# Recognizing a greasy, charged surface on a helix-turn-helix protein

A site that mixes hydrophobic side chains with arginines and lysines poses a double problem: a binder must cover the nonpolar surface without stranding the charges beside it. The target here, a sigma factor-like helix-turn-helix DNA-binding protein from Pseudomonadota, offered such a site to a 92-residue minibinder.

Target sequence: LHSEGLHLALASLAERSQRIISSRWLAGDNAKTLPDLAAELGVSAERVRQIEPQAMKKMKTALLKSEQGEV

Starting binder: SEEDLMIMFFLYTDLVMDYIKKLARRRGERPSEEEEDKIRRAAFKFARRHPKRARRKARLLKKAKKSKKARKELKKLRKELGKDFEKEAKKL

The two are predicted to dock like this:
């Protein structure tokens, strides 16, 4: 289900960023809405919106780095 | 598969972020939370319908570190996908 590279990239992020990426961007049709995830994290939906672009950029960087660092 | 999941992630997340940024510039304010969720769902569906273009993007991403030509092609492909997605996203 999960690749080794995907797991490593996700694990490299801060915990809040991991939850944002996994639940909103890796869950496909089951992705959480902004309000639902914000409630789970104890922050405003606006705060999640502010974090998402940076979390996404970091995830992409980690994925490309993980691809090159794998045996 | 790992590659399929990575391919989808790169393609549709670029579509979402680019379009939200474009709307914010045009309007002078960021889209609502509800609109952003609609855009995200639409981009995921769009990416699922374009598997050949998603795979081409992934191949270019793998080459981009070592190839300036690949980076240029990637930028062009990103623009083309963004324009095609925008046509659908305007209907949201």
């Amino acid at each position: 289900l999960h690749s080794e590279g995907l797991h490593l990239a996700l694990a490299s992020l801060a915990e809040r960023s991991q939850r944002i990426i996994s639940s909103r961007w890796l869950a496909g049709d089951n992705a959480k809405t902004l309000p639902d995830l914000a409630a789970e994290l104890g922050v405003s939906a606006e705060r999640v919106r502010q974090i998402e672009p940076q979390a996404m950029k970091k995830m992409k960087t980690a994925l490309l780095k993980s691809e090159q660092g794998e045996v | 598969s790992e590659e399929d999941l990575m391919i989808m992630f790169f393609l549709y997340t670029d579509l979402v972020m680019d379009y939200i940024k474009k709307l914010a510039r045009r309007r002078g304010e960021r889209p609502s939370e509800e609109e952003e969720d609609k855009i995200r769902r639409a981009a995921f569906k769009f990416a699922r319908r374009h598997p050949k273009r998603a795979r081409r993007k992934a191949r270019l991403l793998k080459k981009a570190k070592k190839s300036k030509k690949a980076r240029k092609e990637l930028k062009k492909l990103r623009k083309e996908l963004g324009k095609d997605f925008e046509k659908e996203a305007k209907k949201l």

All structures and binding effects described here were computed, and none was measured. Each round mutated the binder and compared the result with the baseline, the best design up to that point.

## Round 1: Tyr12Lys/Leu61Gln

Tyr12, in the binder's first helix, lay against target Trp25 and hydrogen-bonded to its backbone. Leu61, in the third helix, only grazed target Leu64. The modelled interaction became much stronger, and this variant became the baseline.

Lys12 preserved both contacts, as its long hydrocarbon stem and terminal amine allow, while Gln61 settled against target Leu64. Binder Met6 and Phe44 also gained packing on target Leu6 and Trp25, respectively. Neither mutation could be credited alone.

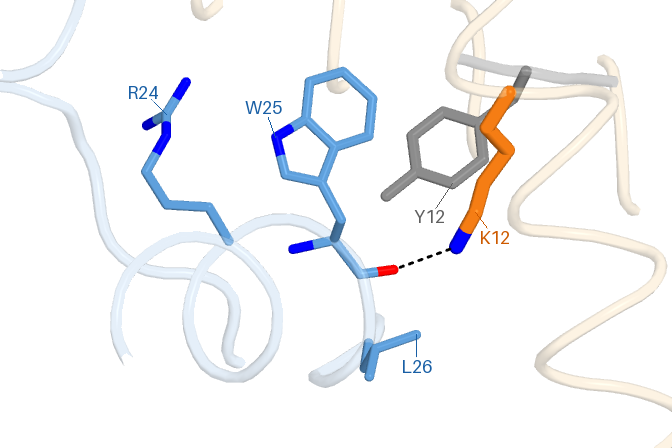
Tyr12Lys beside target Arg24, Trp25 and Leu26, with the old side chain gray, the new one orange and target residues blue. Each close-up shows one of several predicted models, with close polar atoms joined by dashes; the description keeps to bonds found in a majority of the models.

## Round 2: Glu2Leu/Glu36Asp

Glu2, near the binder's amino terminus, rested on target Leu6, and Glu36, in the second helix, formed a salt bridge with target Arg49. The pair was predicted to be harmful.

Leu2 made only glancing contact with target Leu6 and His7. Asp36 kept the bridge and added packing on target Leu34, so the contacts offered little explanation.

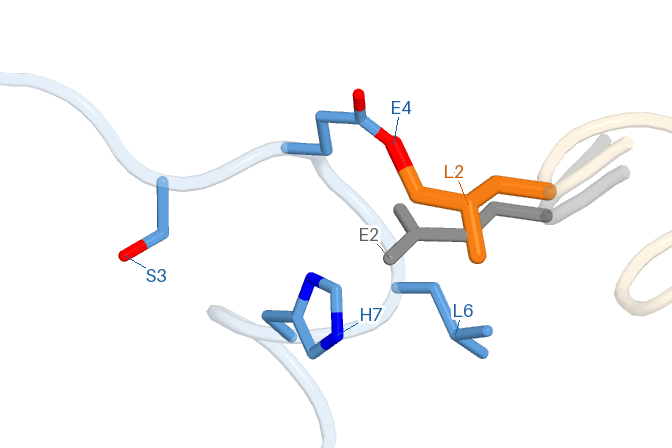
Glu2Leu with target Ser3, Glu4, Leu6 and His7.

## Round 3: Glu3Val/Arg40Asp

Glu3 touched target Leu1. Arg40, in the second helix, lay on target Trp25, close to the like-charged target Arg24. These mutations were predicted to destabilize the complex severely.

No reliable binding arrangement emerged. An acid might have seemed a better neighbour for target Arg24, but short aspartate probably could not replace arginine's broad contact with the tryptophan ring.

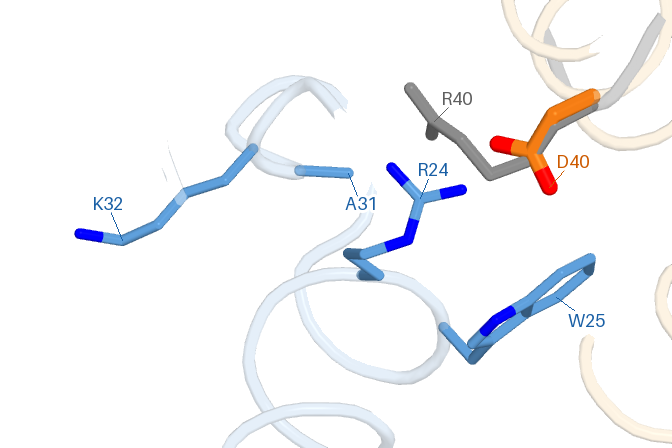
Arg40Asp laid onto the baseline's pose, near target Arg24 and Trp25.

## Round 4: Thr13Ser/Glu36Gln

Thr13, in the first helix, fitted against target Trp25 and Met56 and hydrogen-bonded to target Lys60. Glu36 paired with target Arg49. The variant was predicted to bind much worse.

Ser13 retained the hydrogen bond but, lacking a methyl group, lost target Met56. Neutral Gln36 found no lasting partner, and packing by binder Met17, Arg30 and Gln61 also diminished. Either mutation could have been responsible.

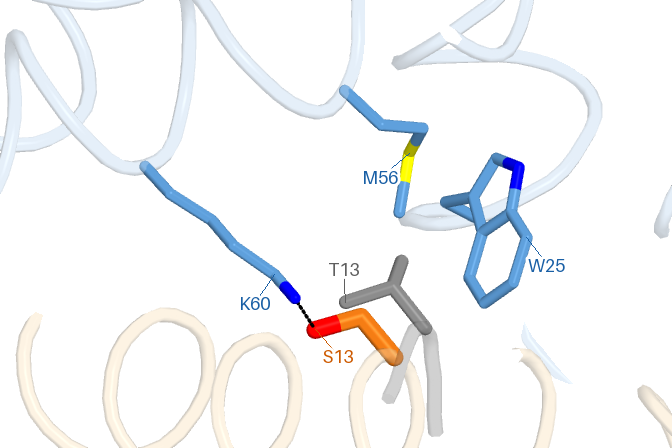
Thr13Ser with target Trp25, Met56 and Lys60.

## Round 5: Pro31Lys/Gln61Leu

Pro31, in the loop after the first helix, hydrogen-bonded through its backbone to target Arg49, while Gln61 leaned on target Leu64. The modelled interaction weakened sharply.

Lys31 made no persistent contact, and the restored Leu61 again only brushed its neighbour. Proline's rigidity may have held the loop in position, although the reversal at 61 could also explain the loss.

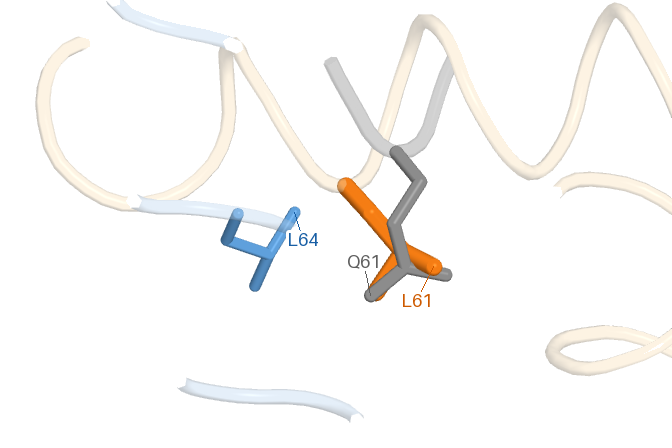
Gln61Leu beside target Leu64.

## Round 6: Met17Phe/Lys62Glu

Met17, in the first helix, covered target Pro53 and Met56. Lys62, in the third, formed a salt bridge with target Glu67. Together the changes were expected to hurt.

Phe17 kept target Met56 and exchanged Pro53 for Trp25 and Glu52. Glu62 lost the bridge, and binder Gln61 left target Leu64. Replacing an attractive charge pair with two acids was a plausible cause.

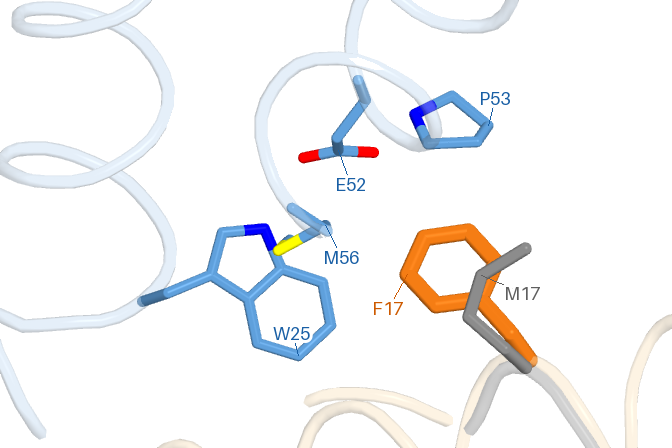
Met17Phe among target Trp25, Glu52, Pro53 and Met56.

## Round 7: Thr13Asp/Arg30Glu

Thr13 sat among target Trp25, Met56 and Lys60. Arg30, in the loop, lay along target Arg49 and hydrogen-bonded to its backbone despite their shared charge. This combination was predicted to be very harmful.

The binder could not be placed with confidence. Although both acids had positive target residues nearby, a carboxylate at 13 would have been costly to bury, and Glu30 could not donate arginine's side-chain hydrogen bond.

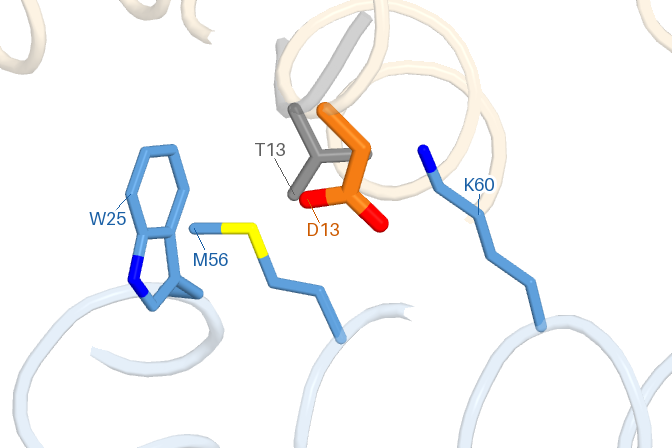
Thr13Asp laid onto the baseline's pose, with target Trp25, Met56 and Lys60.

## Round 8: Arg30Ile/Asp37Arg

Arg30 contacted target Arg49. Asp37, in the second helix, formed a salt bridge with target Arg24, touched target Thr33 and Leu34, and hydrogen-bonded to the latter's backbone. Predicted binding was far worse.

Again the model gave no dependable pose. Arginine at 37 presumably turned attraction to target Arg24 into repulsion, while isoleucine offered no hydrogen-bonding side chain at 30.

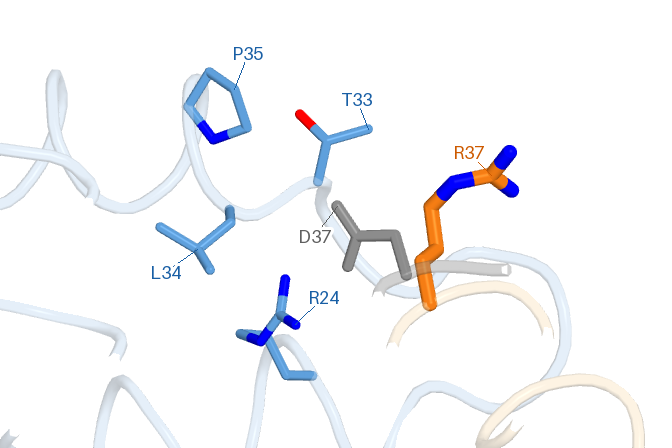
Asp37Arg with target Arg24, Thr33, Leu34 and Pro35.

## Round 9: Glu2Leu/Lys62Asn

Glu2 rested on target Leu6, and Lys62 paired with target Glu67. A large destabilization of the complex was predicted.

Leu2 packed against target Ser3 and Leu6, but binder Leu5 lost its own contact with Leu6. Short, neutral Asn62 hardly reached target Glu67. The missing bridge may have mattered, although Glu2Leu had also appeared in an earlier losing pair.

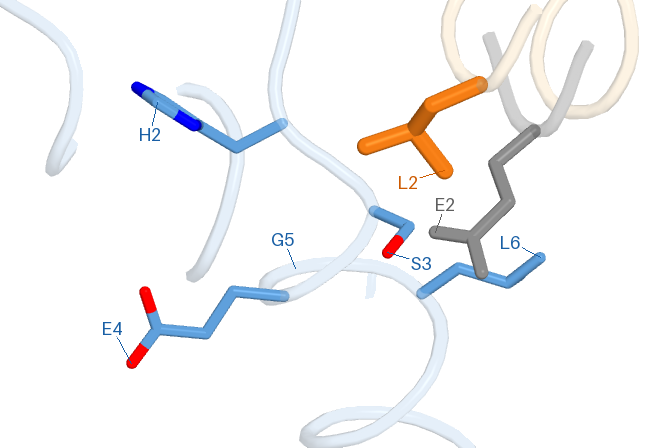
Glu2Leu beside target Ser3, Leu6 and their neighbours.

## Round 10: Glu3Asp/Thr13Val

Glu3 touched target Leu1, while Thr13 combined packing on target Trp25 and Met56 with a hydrogen bond to target Lys60. The modelled interaction grew weaker.

Asp3 had no stable contact. Valine, nearly threonine's shape, kept the packing but lacked the hydroxyl for the bond. Considered with serine in round 4, it suggested that both branches of threonine contributed.

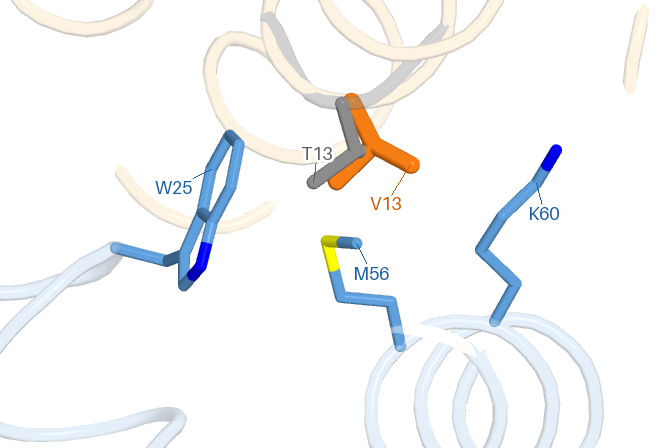
Thr13Val with target Trp25, Met56 and Lys60.

## Round 11: Met17Ile/Asp37Glu

Met17 spanned target Pro53 and Met56, and Asp37 engaged target Arg24, Thr33 and Leu34. These mutations were predicted to be harmless but brought no clear gain, so the baseline stood.

Ile17 retained only target Met56. Glu37 gave up target Thr33 and the backbone hydrogen bond, yet kept the Arg24 bridge and Leu34 packing. Preserving hydrophobicity at 17 and charge at 37 apparently sufficed.

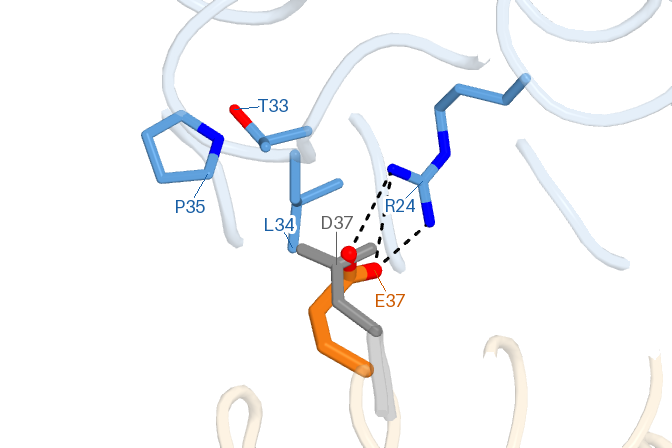
Asp37Glu with target Arg24, Thr33, Leu34 and Pro35.

## Round 12: Met6Phe/Arg30Ala

Met6, in the first helix, lay against target Leu6 and Leu63, and Arg30 ran alongside target Arg49. The pair was expected to hurt considerably.

Phe6 kept target Leu63 but traded Leu6 for Glu67, and binder Gln61 lost its packing. Ala30 scarcely reached target Arg49. Removing a like charge evidently did not compensate for the lost contacts.

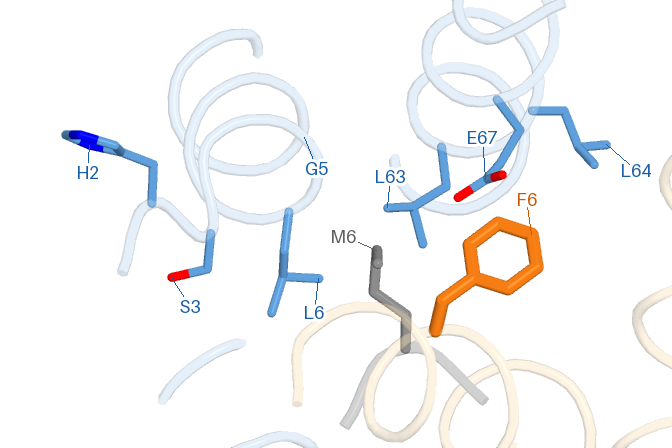
Met6Phe near target Leu6, Leu63, Leu64 and Glu67.

## Round 13: Ser32Gln/Phe44Trp

Ser32, in the loop, skimmed target Arg49. Phe44, in the second helix, rested on target Trp25 and Gly28. The modelled interaction was essentially unchanged, and neither mutation was kept.

Gln32 made no lasting contact. Trp44 stayed on target Gly28 and lost Trp25, but hydrogen-bonded to target Asp29, perhaps an even exchange.

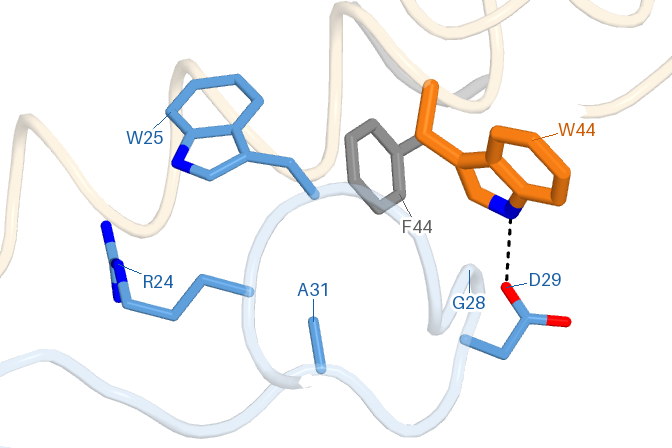
Phe44Trp with target Trp25, Gly28 and Asp29.

## Round 14: Asp37Gln/Ala58Ile

Asp37 held its salt bridge to target Arg24, whereas Ala58, in the third helix, had no regular target contact. The variant was predicted to bind far worse.

Ile58 likewise stayed off the target, and Gln37 only brushed its surroundings. A new bridge from binder Arg40 to target Glu52 did not rescue the design. The contrast with the tolerated Glu37 pointed to the lost charge, although Ile58 might have disturbed the binder's fold.

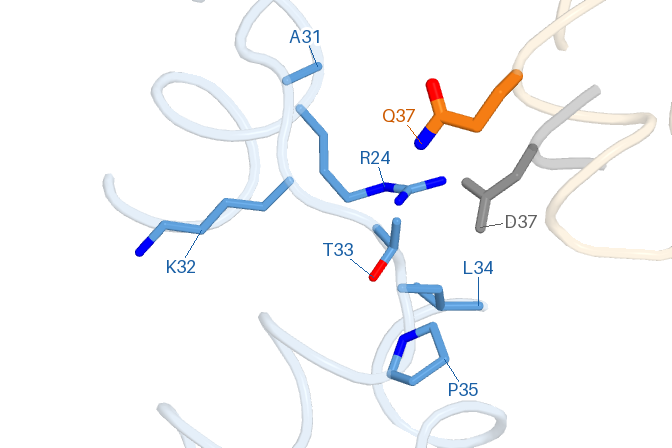
Asp37Gln near target Arg24, Ala31, Lys32 and Thr33.

## Round 15: Glu33Leu/Lys65Gln

Glu33, early in the second helix, packed against target Leu34, Ala45 and Arg49 without forming a salt bridge. Lys65, in a later loop, grazed target Leu64 and Gln68. The changes were predicted to be neutral and were not carried forward.

Leu33 touched the same three residues, Gln65 settled on target Leu64, and binder Glu36 added packing on target Arg49. Position 33 seemed not to need a charge.

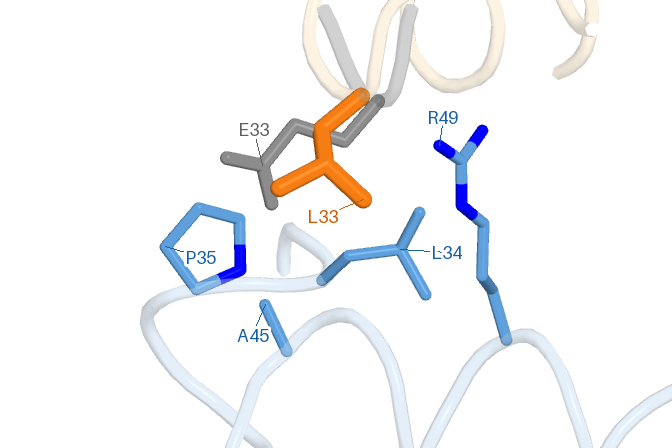
Glu33Leu with target Leu34, Pro35, Ala45 and Arg49.

## Round 16: Arg40Asp/Ala58Thr

Arg40 covered target Trp25 near Arg24, while Ala58 had no steady partner. The predicted harm was severe.

No credible pose was found. Since Arg40Asp had now given this result with two different companions, it was the likelier cause.

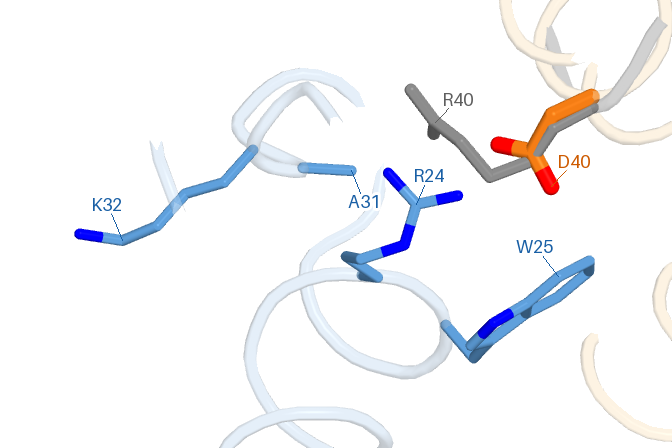
Arg40Asp laid onto the baseline's pose, beside target Arg24, Trp25, Ala31 and Lys32.

## Round 17: Glu36Gln/Arg40Glu

Glu36 paired with target Arg49, and Arg40 lay on target Trp25. These substitutions were predicted to destabilize the complex greatly.

The binder's placement was again uncertain. A longer acid at 40 had fared no better, but removing the charge at 36, as in round 4, may have contributed.

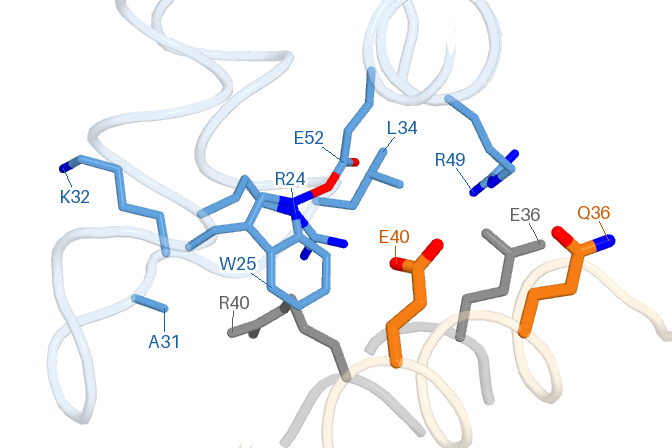
Arg40Glu and Glu36Gln with target Arg24, Trp25, Leu34 and Arg49.

## Round 18: Phe10Leu/Glu33Val

Phe10, in the first helix, contacted target Lys60, Leu63 and Leu64. Glu33 rested on target Leu34, Ala45 and Arg49. The variant was predicted to bind better and became the baseline.

Leu10 kept target Lys60 and Leu64, while Val33 retained all three partners and added target Pro35. Binder Glu36 gained packing on target Arg49, and binder Phe9 lost target Lys60. Compact valine may have fitted this patch better than glutamate or leucine, but its effect could not be separated from that of Leu10.

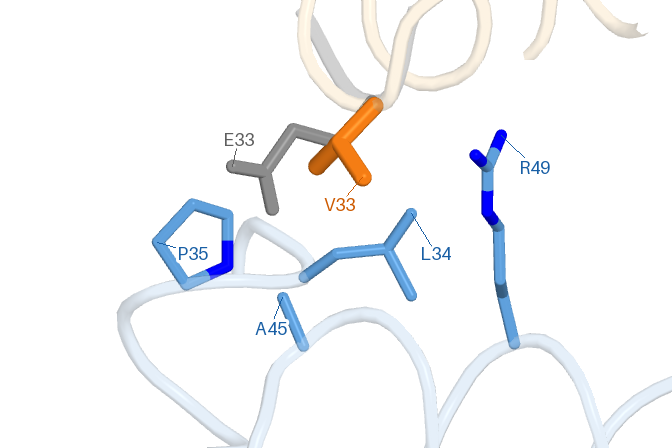
Glu33Val with target Leu34, Pro35, Ala45 and Arg49.

## Round 19: Thr13Glu/Arg30Glu

Thr13 still contacted target Trp25, Met56 and Lys60, and Arg30 lay against target Arg49. The modelled interaction became much weaker.

Glu13 touched only target Met56, and Glu30 had no consistent partner, so neither formed a salt bridge. Binder Lys12 lost its hydrogen bond to target Trp25, and binder Val16 lost its packing there. A larger, charged residue at 13 probably disrupted the fit around the ring.

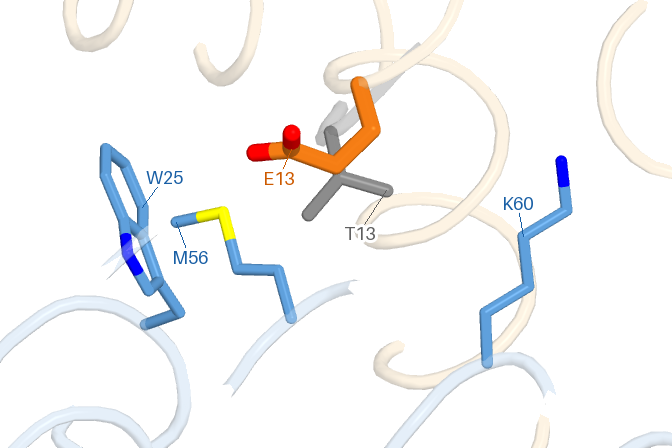
Thr13Glu with target Trp25, Met56 and Lys60.

## What the target asks of a binder

The best design came from round 18 and carried Phe10Leu/Tyr12Lys/Glu33Val/Leu61Gln. It was predicted to bind far better than the starting binder, with a confidently modelled interface.

Final binder: SEEDLMIMFLLKTDLVMDYIKKLARRRGERPSVEEEDKIRRAAFKFARRHPKRARRKARLQKKAKKSKKARKELKKLRKELGKDFEKEAKKL

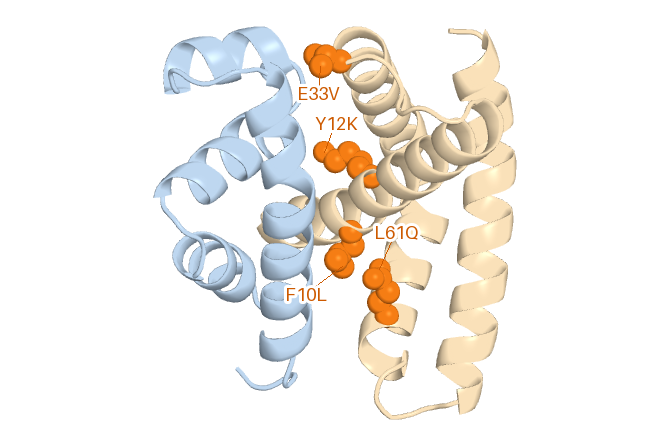
The final complex, with the target pale blue, the binder pale orange and the side chains that differ from the start as orange spheres.

Because mutations came in pairs, individual preferences remained inferences. The predictions favored enclosing target Trp25 with binder Phe9, Lys12, Thr13, Val16 and Arg40, and covering the target's Met56-to-Leu64 face with hydrophobic residues at 6, 9, 10 and 17. Threonine suited 13 by supplying both packing and a hydrogen bond to target Lys60, which also paired with binder Asp14.

Around target Arg24 and Arg49, the predictions favored an acid at binder position 37, glutamate at 36, proline at 31 and a compact nonpolar residue at 33. At the margin they favored Gln61 and retaining Lys62, although the latter's bridge was absent from the final model.

The changes to avoid, by the same predictions, were removing the charge at 36 or 37, placing acids at 13 or 40, and replacing Arg30. Binder Arg30 and Arg40 both sat near positive target residues, yet every variant lacking either was predicted to bind much worse, suggesting that their contacts outweighed the repulsion.